An arginine projects from a helix of the target, an HTH hxlR-type domain-containing protein from the Bacteroidota/Chlorobiota group, into a cluster of acidic and aromatic side chains on a 91-residue minibinder. Nearby on the target lie a hydrophobic patch, more basic residues and a loop with adjacent prolines. All structures and binding effects described here are computed, and none is measured.

Target sequence: MRKESSTNLENEVQINASCGMAYTLDLIGGRWKPTILWRLLNYGSLRYSKLRKSMPNVSERILILQLRELENDGLVNRMIYPEVPPRVEYKLTELGLRLEPVLRLLSDWGDANRPTGD

Starting binder: DDRERRLIRFLEELLRQMMQNAENEEDIEETYYYILDMALDNMATNPEFRDIYRTARRWFRRRHRDRDFDDDFDDDDDEFFEYAARFLRRR

Co-folded model of the target and the binder:
């Protein structure tokens, strides 16, 4: 019997049903999605290699899945240009661009509070 | 089927070129990513795409052994394929 698994699922459902914070975090939360969105906001569009280089601790498998989730949720467009090799770029959708005030506040808070002396 | 066969041949050629022409690291990473991306779209229905993915990933990681990636999956690619398949099905 997996009480811990059942409890985790129940908590996730309750959080998403009860508040806008839970919805937002379900959509853009986690270790990587806010940073991906922030990079795309600031640079417009990015090739995969540039995005990956700006996030040196993420694996390629995690990054591709994160980008696909953002695409499926309508926040990011994936553009494939027919070159050899094909060039893949990402940019924010109109919906994704509406996150700008949220992402800026997150960035500002982080800048104000992160350790700086090392 | 004919489209799928042509895509497999195209990805195999990209893989071969990546492995032989290792001078531009940006191009290598873009090619590797494209191979993974196309494999992800097709691997639920055709195991040849999984094989292409495995070959590309093994080579790429061997070339970049000094990187320390945070990866929620084991080196067992089947766990990654299963997770990705659930994700694609939810669409």
């Amino acid at each position: 019997m997996r009480k811990e698994s059942s409890t985790n699922l129940e908590n996730e459902v309750q959080i998403n049903a009860s508040c806008g914070m839970a919805y937002t975090l379900d959509l853009i939360g986690g270790r990587w999605k806010p940073t991906i969105l922030w990079r795309l906001l600031n640079y417009g569009s990015l090739r995969y290699s540039k995005l990956r280089k700006s996030m040196p601790n993420v694996s390629e498998r995690i990054l591709i899945l994160q980008l696909r989730e953002l695409e499926n949720d309508g926040l990011v467009n994936r553009m494939i240009y027919p070159e050899v090799p094909p060039r893949v770029e990402y940019k924010l959708t109109e919906l994704g661009l509406r996150l700008e005030p949220v992402l800026r506040l997150l960035s500002d808070w982080g800048d104000a509070n992160r350790p700086t002396g090392d | 089927d004919d489209r799928e066969r042509r895509l497999i041949r195209f990805l195999e050629e990209l893989l071969r070129q990546m492995m032989q022409n290792a001078e531009n690291e940006e191009d290598i990473e873009e090619t590797y990513y494209y191979i993974l991306d196309m494999a992800l779209d097709n691997m639920a229905t055709n195991p040849e795409f999984r094989d292409i993915y495995r070959t590309a990933r093994r080579w790429f990681r061997r070339r970049h052994r000094d990187r320390d990636f945070d990866d929620d999956f084991d080196d067992d690619d089947d766990e990654f394929f299963e997770y990705a398949a659930r994700f694609l099905r939810r669409r």

That arginine is target R61. The binder lays helix 2 across the site, while helix 1 reaches the target's prolines, and helix 4 and the loop before it surround R61. Each candidate adds mutations to the running best, initially the starting binder.

Problem: What does F73L/R91T do, in the binder's loop before helix 4 and at its C-terminus?

Solution: The pair is predicted to be neutral and is not kept. F73 lies against target R61, I62 and L65, whereas leucine makes only a backbone hydrogen bond to R61. Threonine preserves the contact with target N72. Binder D71 loses its salt bridge to R61, but binder Y53 gains a hydrogen bond there, perhaps compensating.

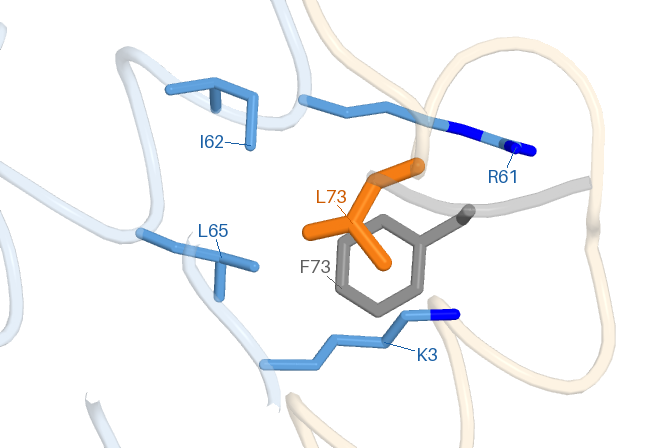
F73L is shown near target R61, I62 and L65, with the old side chain gray, the new one orange and target residues blue. The close-ups each come from a single predicted structure, whose polar contacts are dashed; the discussion ignores those that don't recur across predictions.

Problem: How does E30R/A84R, in helices 2 and 4, compare with the running best?

Solution: It underperforms in silico. E30 forms a salt bridge with target R47 and hydrogen bonds with S49. Arginine reaches target E83 and P85 instead, but sits beside the positive R47 and R87, a likely source of repulsion. Binder Y33 also loses several contacts, and R84 finds no lasting partner.

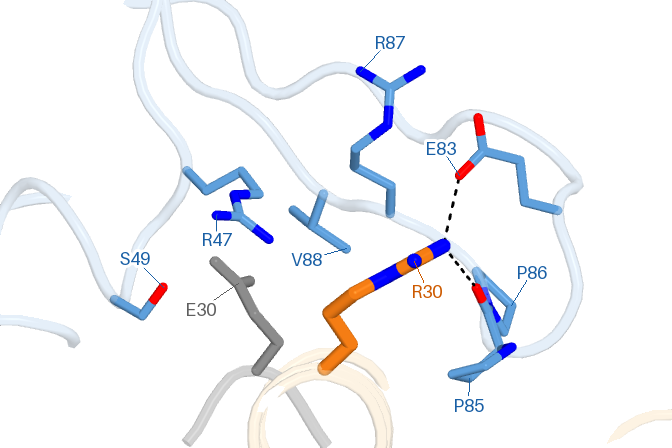
E30R is shown among target R47, S49, E83, P85 and R87.

Problem: What follows from L40H/Y53W, in helices 2 and 3?

Solution: Predicted affinity falls sharply. L40 rests on target I64, and Y53 only grazes target R61. The mutant cannot be placed reliably, so its contacts are unknown. Polar histidine may suit the isoleucine surface poorly, though this candidate cannot separate the mutations.

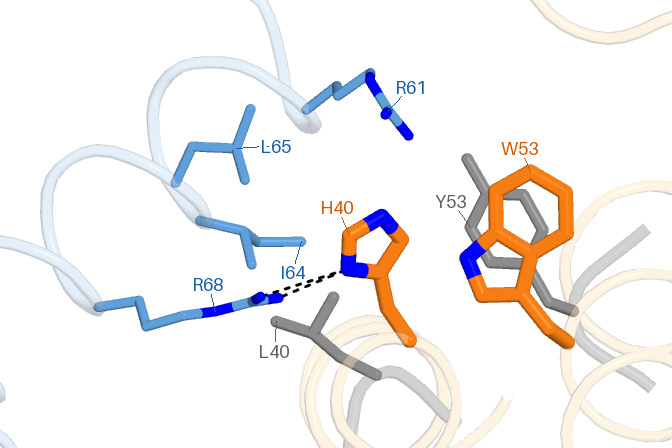
L40H and Y53W appear with target R61, I64, L65 and R68.

Problem: What happens with E30D/Y33H, both in helix 2?

Solution: The modelled interaction gets stronger, and this becomes the running best. The shorter D30 retains the bonds to target R47 and S49. H33, like the tyrosine, nestles against target Y48, I64 and V88 and hydrogen bonds to Y90. Binder D27 gains a salt bridge to target R47. Smaller side chains may let the helix settle better, but neither mutation can be credited alone.

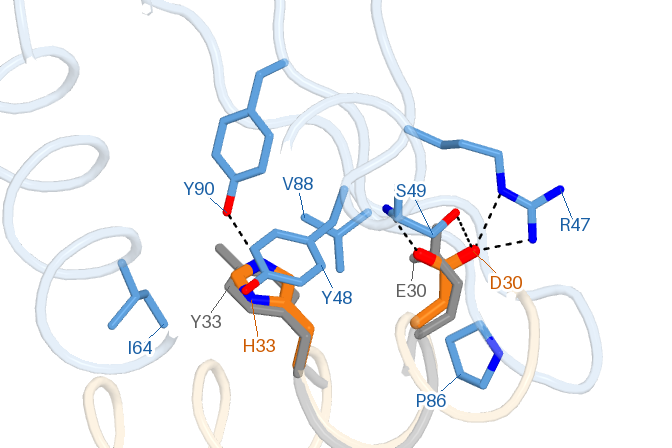
E30D and Y33H appear with target R47, Y48, S49, I64, V88 and Y90.

Problem: Does L36S/F69Q, in helix 2 and the loop before helix 4, make a difference?

Solution: Predicted affinity holds about level, and the running best stands. Serine gives up most of L36's contact with target R61 and I64, while position 69 shifts from target E60 to S59. The contacts do not explain why the lost packing costs so little.

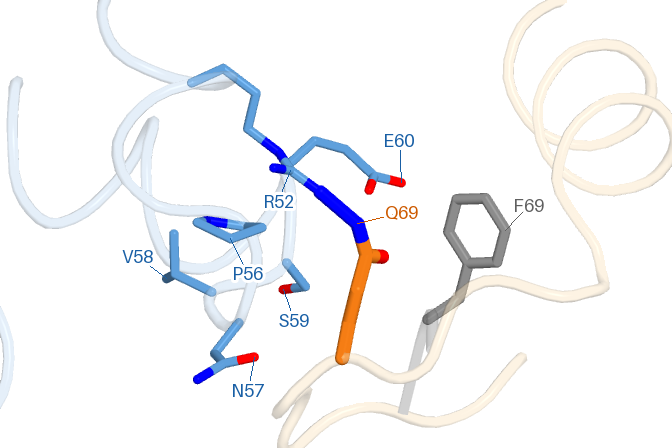
F69Q is shown near target S59 and E60, with the old binder overlaid on the new pose.

Problem: How do the tryptophans of F10W/D30W fare in helices 1 and 2?

Solution: They are predicted to be strongly deleterious together. W10 only brushes target P86, where phenylalanine sits snugly. W30 moves onto target P86 and R87, abandoning the salt bridge to R47 and the hydrogen bonds to S49. Losing the acid is a plausible cause, as with E30R.

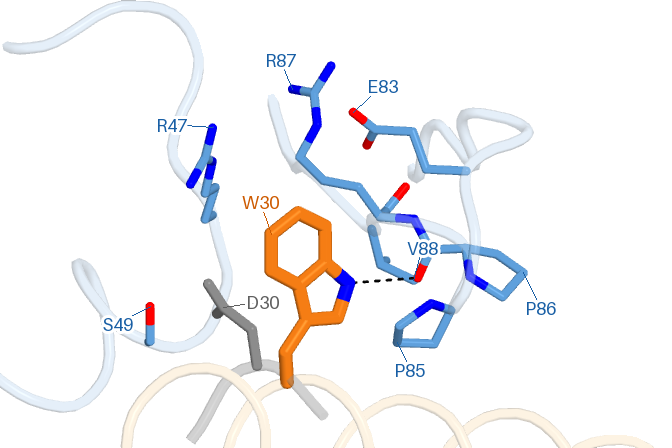
D30W is shown with target R47, S49, P86 and R87.

Problem: What is the effect of H33F/A84E, in helices 2 and 4?

Solution: This candidate is expected to be a much weaker binder. Phenylalanine still meets target Y48 and I64, but leaves V88 and cannot hydrogen bond to Y90 as histidine and tyrosine do. E84 gains a salt bridge to target R61, yet puts a charge where alanine skims the nonpolar target L65. Either change could be responsible.

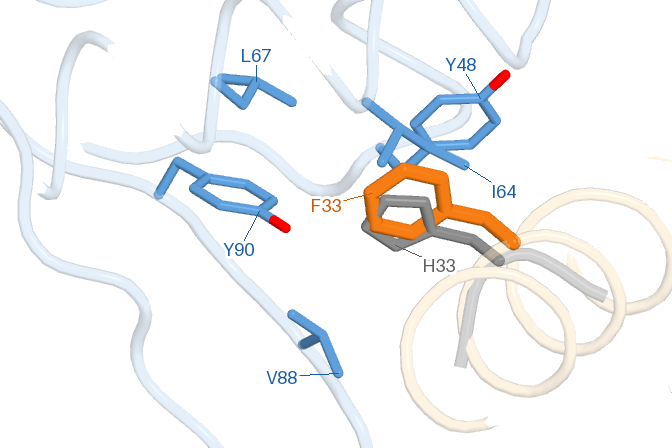
H33F is shown among target Y48, I64, V88 and Y90.

Problem: Where does L14N/R57E, in helices 1 and 3, leave the design?

Solution: The modelled interaction gets weaker. E57 turns a like-charge encounter with target R61 into a salt bridge, which looks favorable. However, N14 loses leucine's hold on target P85 and P86, and binder F10 also leaves P86. Lost hydrophobic cover on the prolines may outweigh the new charge pair.

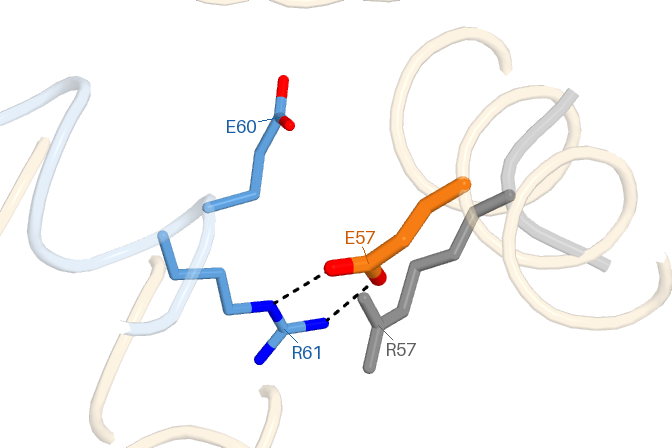
R57E appears beside target E60 and R61.

Problem: What comes of Y32F/R57V, in helices 2 and 3?

Solution: Predicted affinity falls. F32 still leans on target E60, without tyrosine's hydroxyl, and valine loses touch with target R61. Binder L36 also slips off target I64. Both replacements of R57 accompany a setback, so its packing may be useful despite its charge, though neither is tested alone.

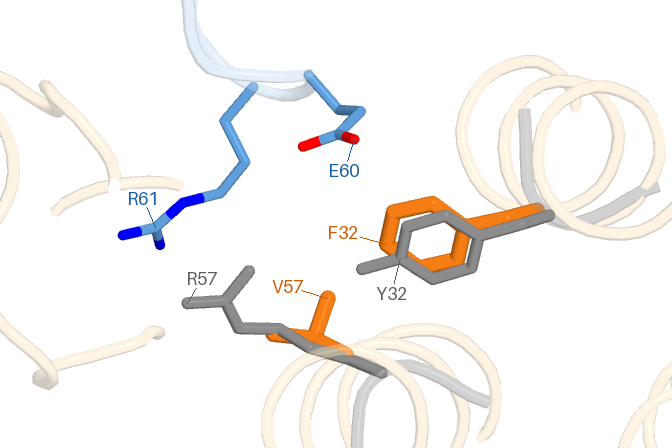
Y32F and R57V appear beside target E60 and R61.

Problem: How does the binder respond to D41H/F69Y, in helix 2 and the loop before helix 4?

Solution: The pair is predicted to be deleterious. Y69 adds hydrogen bonds to target R52 and E60, but H41 merely rests against target R68, where aspartate forms salt bridges with R68 and R78. Binder D37 loses contacts with these arginines too, suggesting that they prefer an acid at 41.

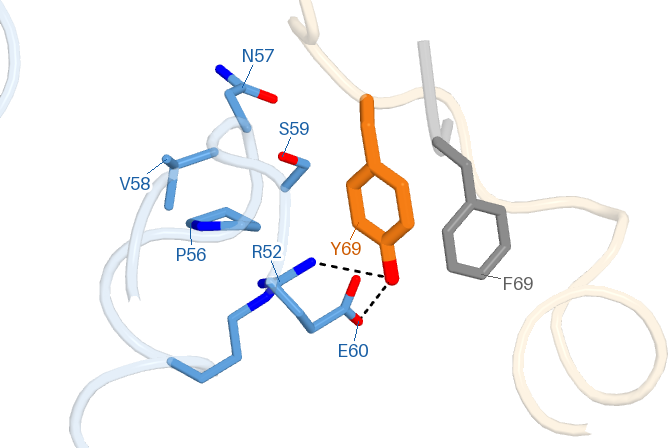
F69Y is shown near target R52, S59 and E60, with the old binder overlaid on the new pose.

Problem: What does E26R/R90H bring to helices 2 and 4?

Solution: It performs about the same in silico and is set aside. R26 trades a salt bridge with target K50 for contact with the like-charged R47, and position 90 stays unengaged. The contacts give no clear reason why this charge reversal is tolerated.

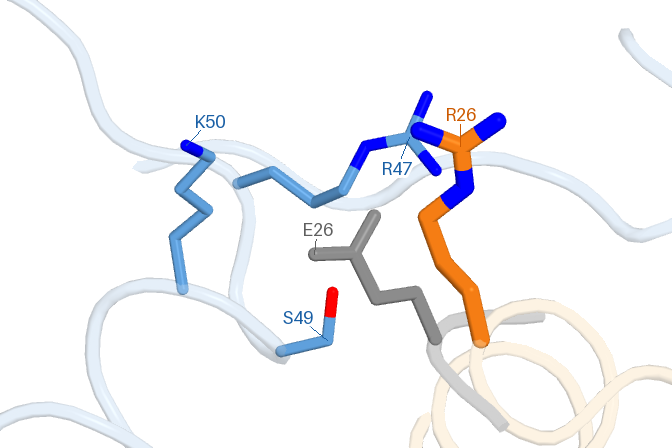
E26R is shown with target R47, S49 and K50.

Problem: What results from the loop mutations N46P/D71I?

Solution: The modelled interaction gets far weaker. Isoleucine loses D71's hydrogen bond to target S59 and its salt bridge to R61. Position 46 has no stable target contact either way, but proline could distort the backbone. Since F73L/R91T sheds the same salt bridge harmlessly, that loss is probably not the whole explanation.

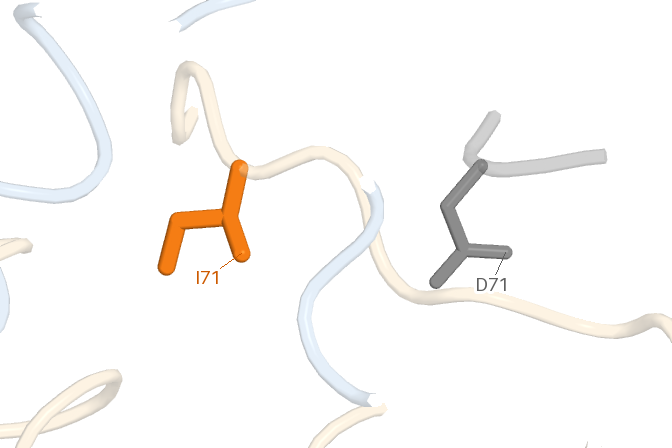
D71I is shown with the old binder overlaid on the new pose and no target residue near enough to draw.

Problem: How does E23Y/E26D, in the loop before helix 2 and the helix itself, perform?

Solution: It outperforms the running best in silico and replaces it. E23 has no regular partner, whereas tyrosine lies against target P85, and aromatic rings generally pair well with proline. D26 keeps the salt bridge to target K50 and adds one to K53, while binder E29 gains one to target R52. Either mutation, or both, may supply the gain.

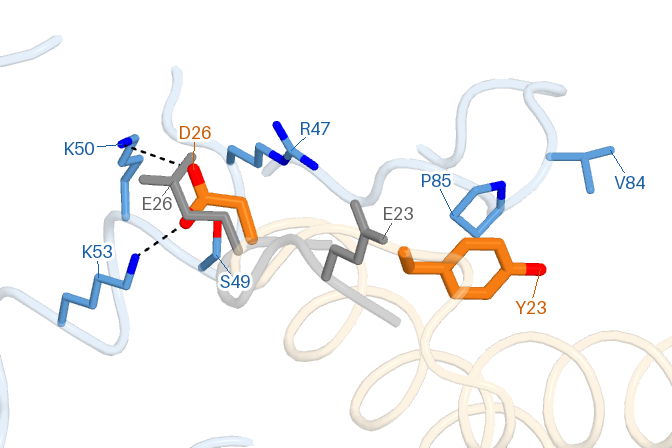
E23Y and E26D appear with target S49, K50, K53 and P85.

Problem: What happens with Y32K/R89N, in helices 2 and 4?

Solution: Predicted affinity falls steeply, even though lysine stays against target E60 and adds a salt bridge. Position 89 is unengaged before and after. Elsewhere, binder F10, L14 and Y34 lose contact with target P86, P85 and V88, respectively, hinting at a shift that loosens hydrophobic packing.

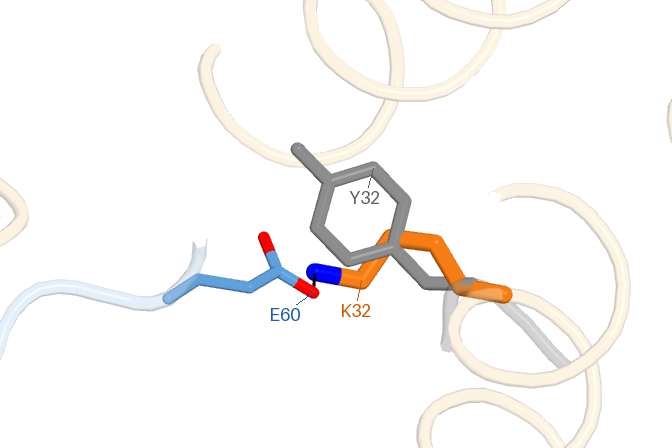
Y32K appears beside target E60.

Problem: And if helix 4 carries E82R/R89N?

Solution: This pair is predicted to be neutral and is not carried forward. Neither position holds on to the target, before or after mutation. Because R89N is tolerated here, Y32K is the likelier cause of the previous candidate's drop.

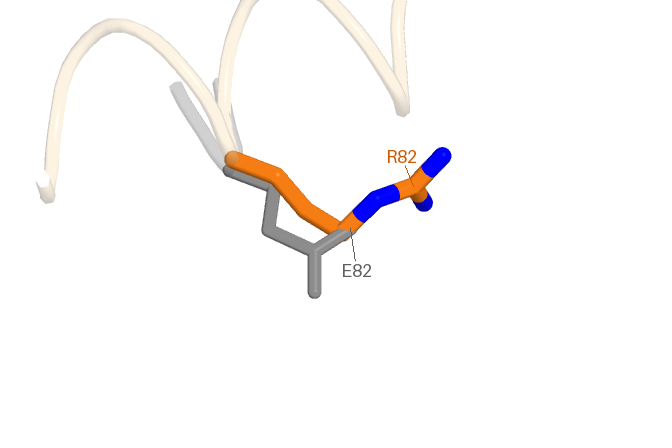
E82R is shown with no target residue near enough to draw.

Problem: What does W59E/A84F do in helices 3 and 4?

Solution: The result is expected to be a weaker binder. F84 improves on alanine's slight contact by reaching across target L65 and R68, but binder F10 leaves target P86 and binder L14 leaves P85. Neither side chain at 59 engages the target consistently, so any effect there may act through the binder's fold.

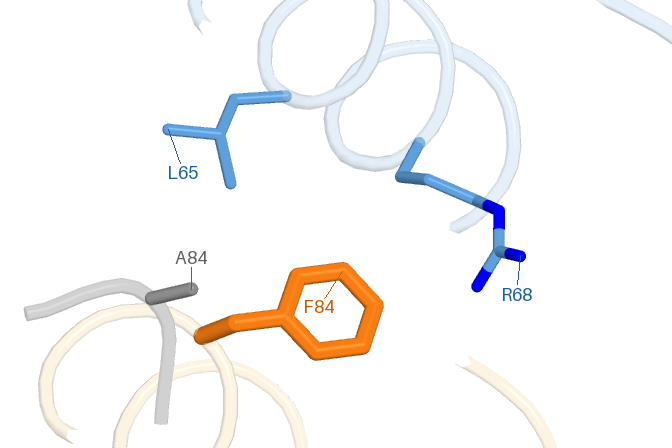
A84F appears with target L65 and R68.

Problem: Does H64F/D77A, in the loop after helix 3 and in helix 4, change the picture?

Solution: The modelled interaction is about as strong as before, so the running best stays. Position 64 remains without a partner, and alanine gives up D77's salt bridge to target R61. Other binder residues around that arginine may make this bridge dispensable.

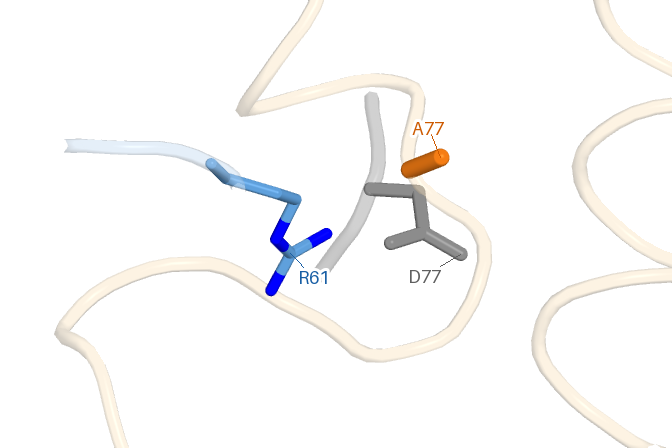
D77A appears beside target R61.

Problem: How does T31S/Y53W, in helices 2 and 3, compare?

Solution: Predicted affinity is essentially unchanged, and the pair is not kept. Old and new side chains alike make only glancing contact, position 31 near target P85 and position 53 near target R61. Tolerance of W53 points toward L40H as the trouble in L40H/Y53W, although the background now differs.

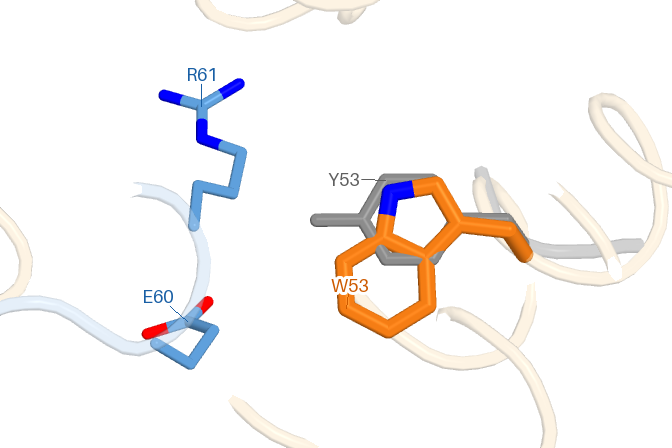
Y53W appears beside target E60 and R61.

The best design overall carries E23Y/E26D/E30D/Y33H. It is expected to be a much stronger binder than the start, and its interface is predicted with confidence.

Final binder: DDRERRLIRFLEELLRQMMQNAYNEDDIEDTYHYILDMALDNMATNPEFRDIYRTARRWFRRRHRDRDFDDDFDDDDDEFFEYAARFLRRR

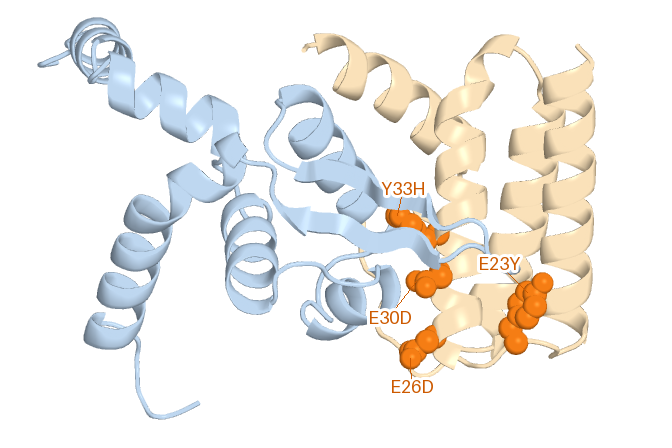
The whole final complex shows the target in pale blue, the binder in pale orange and the mutated side chains as orange spheres.

The predictions favor a binder whose helix 2 presents acids to the target's basic residues: D30 and D27 to target R47, D26 to target K50 and K53, and D37 and D41 to the target's R68 and R78 patch. Candidates that remove the acid at 30 or 41 fare worse, whereas position 26 is more forgiving. Binder position 33 appears to need a ring that both fits against target Y48, I64 and V88 and hydrogen bonds to Y90, as histidine does.

Around this core, the predictions favor binder F10, L14, Y23 and Y34 covering the target's prolines, leucine at 40 against target I64, and tyrosine at 32 beside target E60. Binder D71 offers an acid to target S59 and R61, while the aromatic residues of helix 4 cover target L65.

They disfavor arginine or tryptophan at binder position 30, polar replacements at 14 and 40, lysine at 32, and larger side chains in place of A84. A new salt bridge is no guarantee of higher predicted affinity, especially when hydrophobic contacts are lost alongside it. Because every candidate changes two residues, these single-position preferences remain inferences.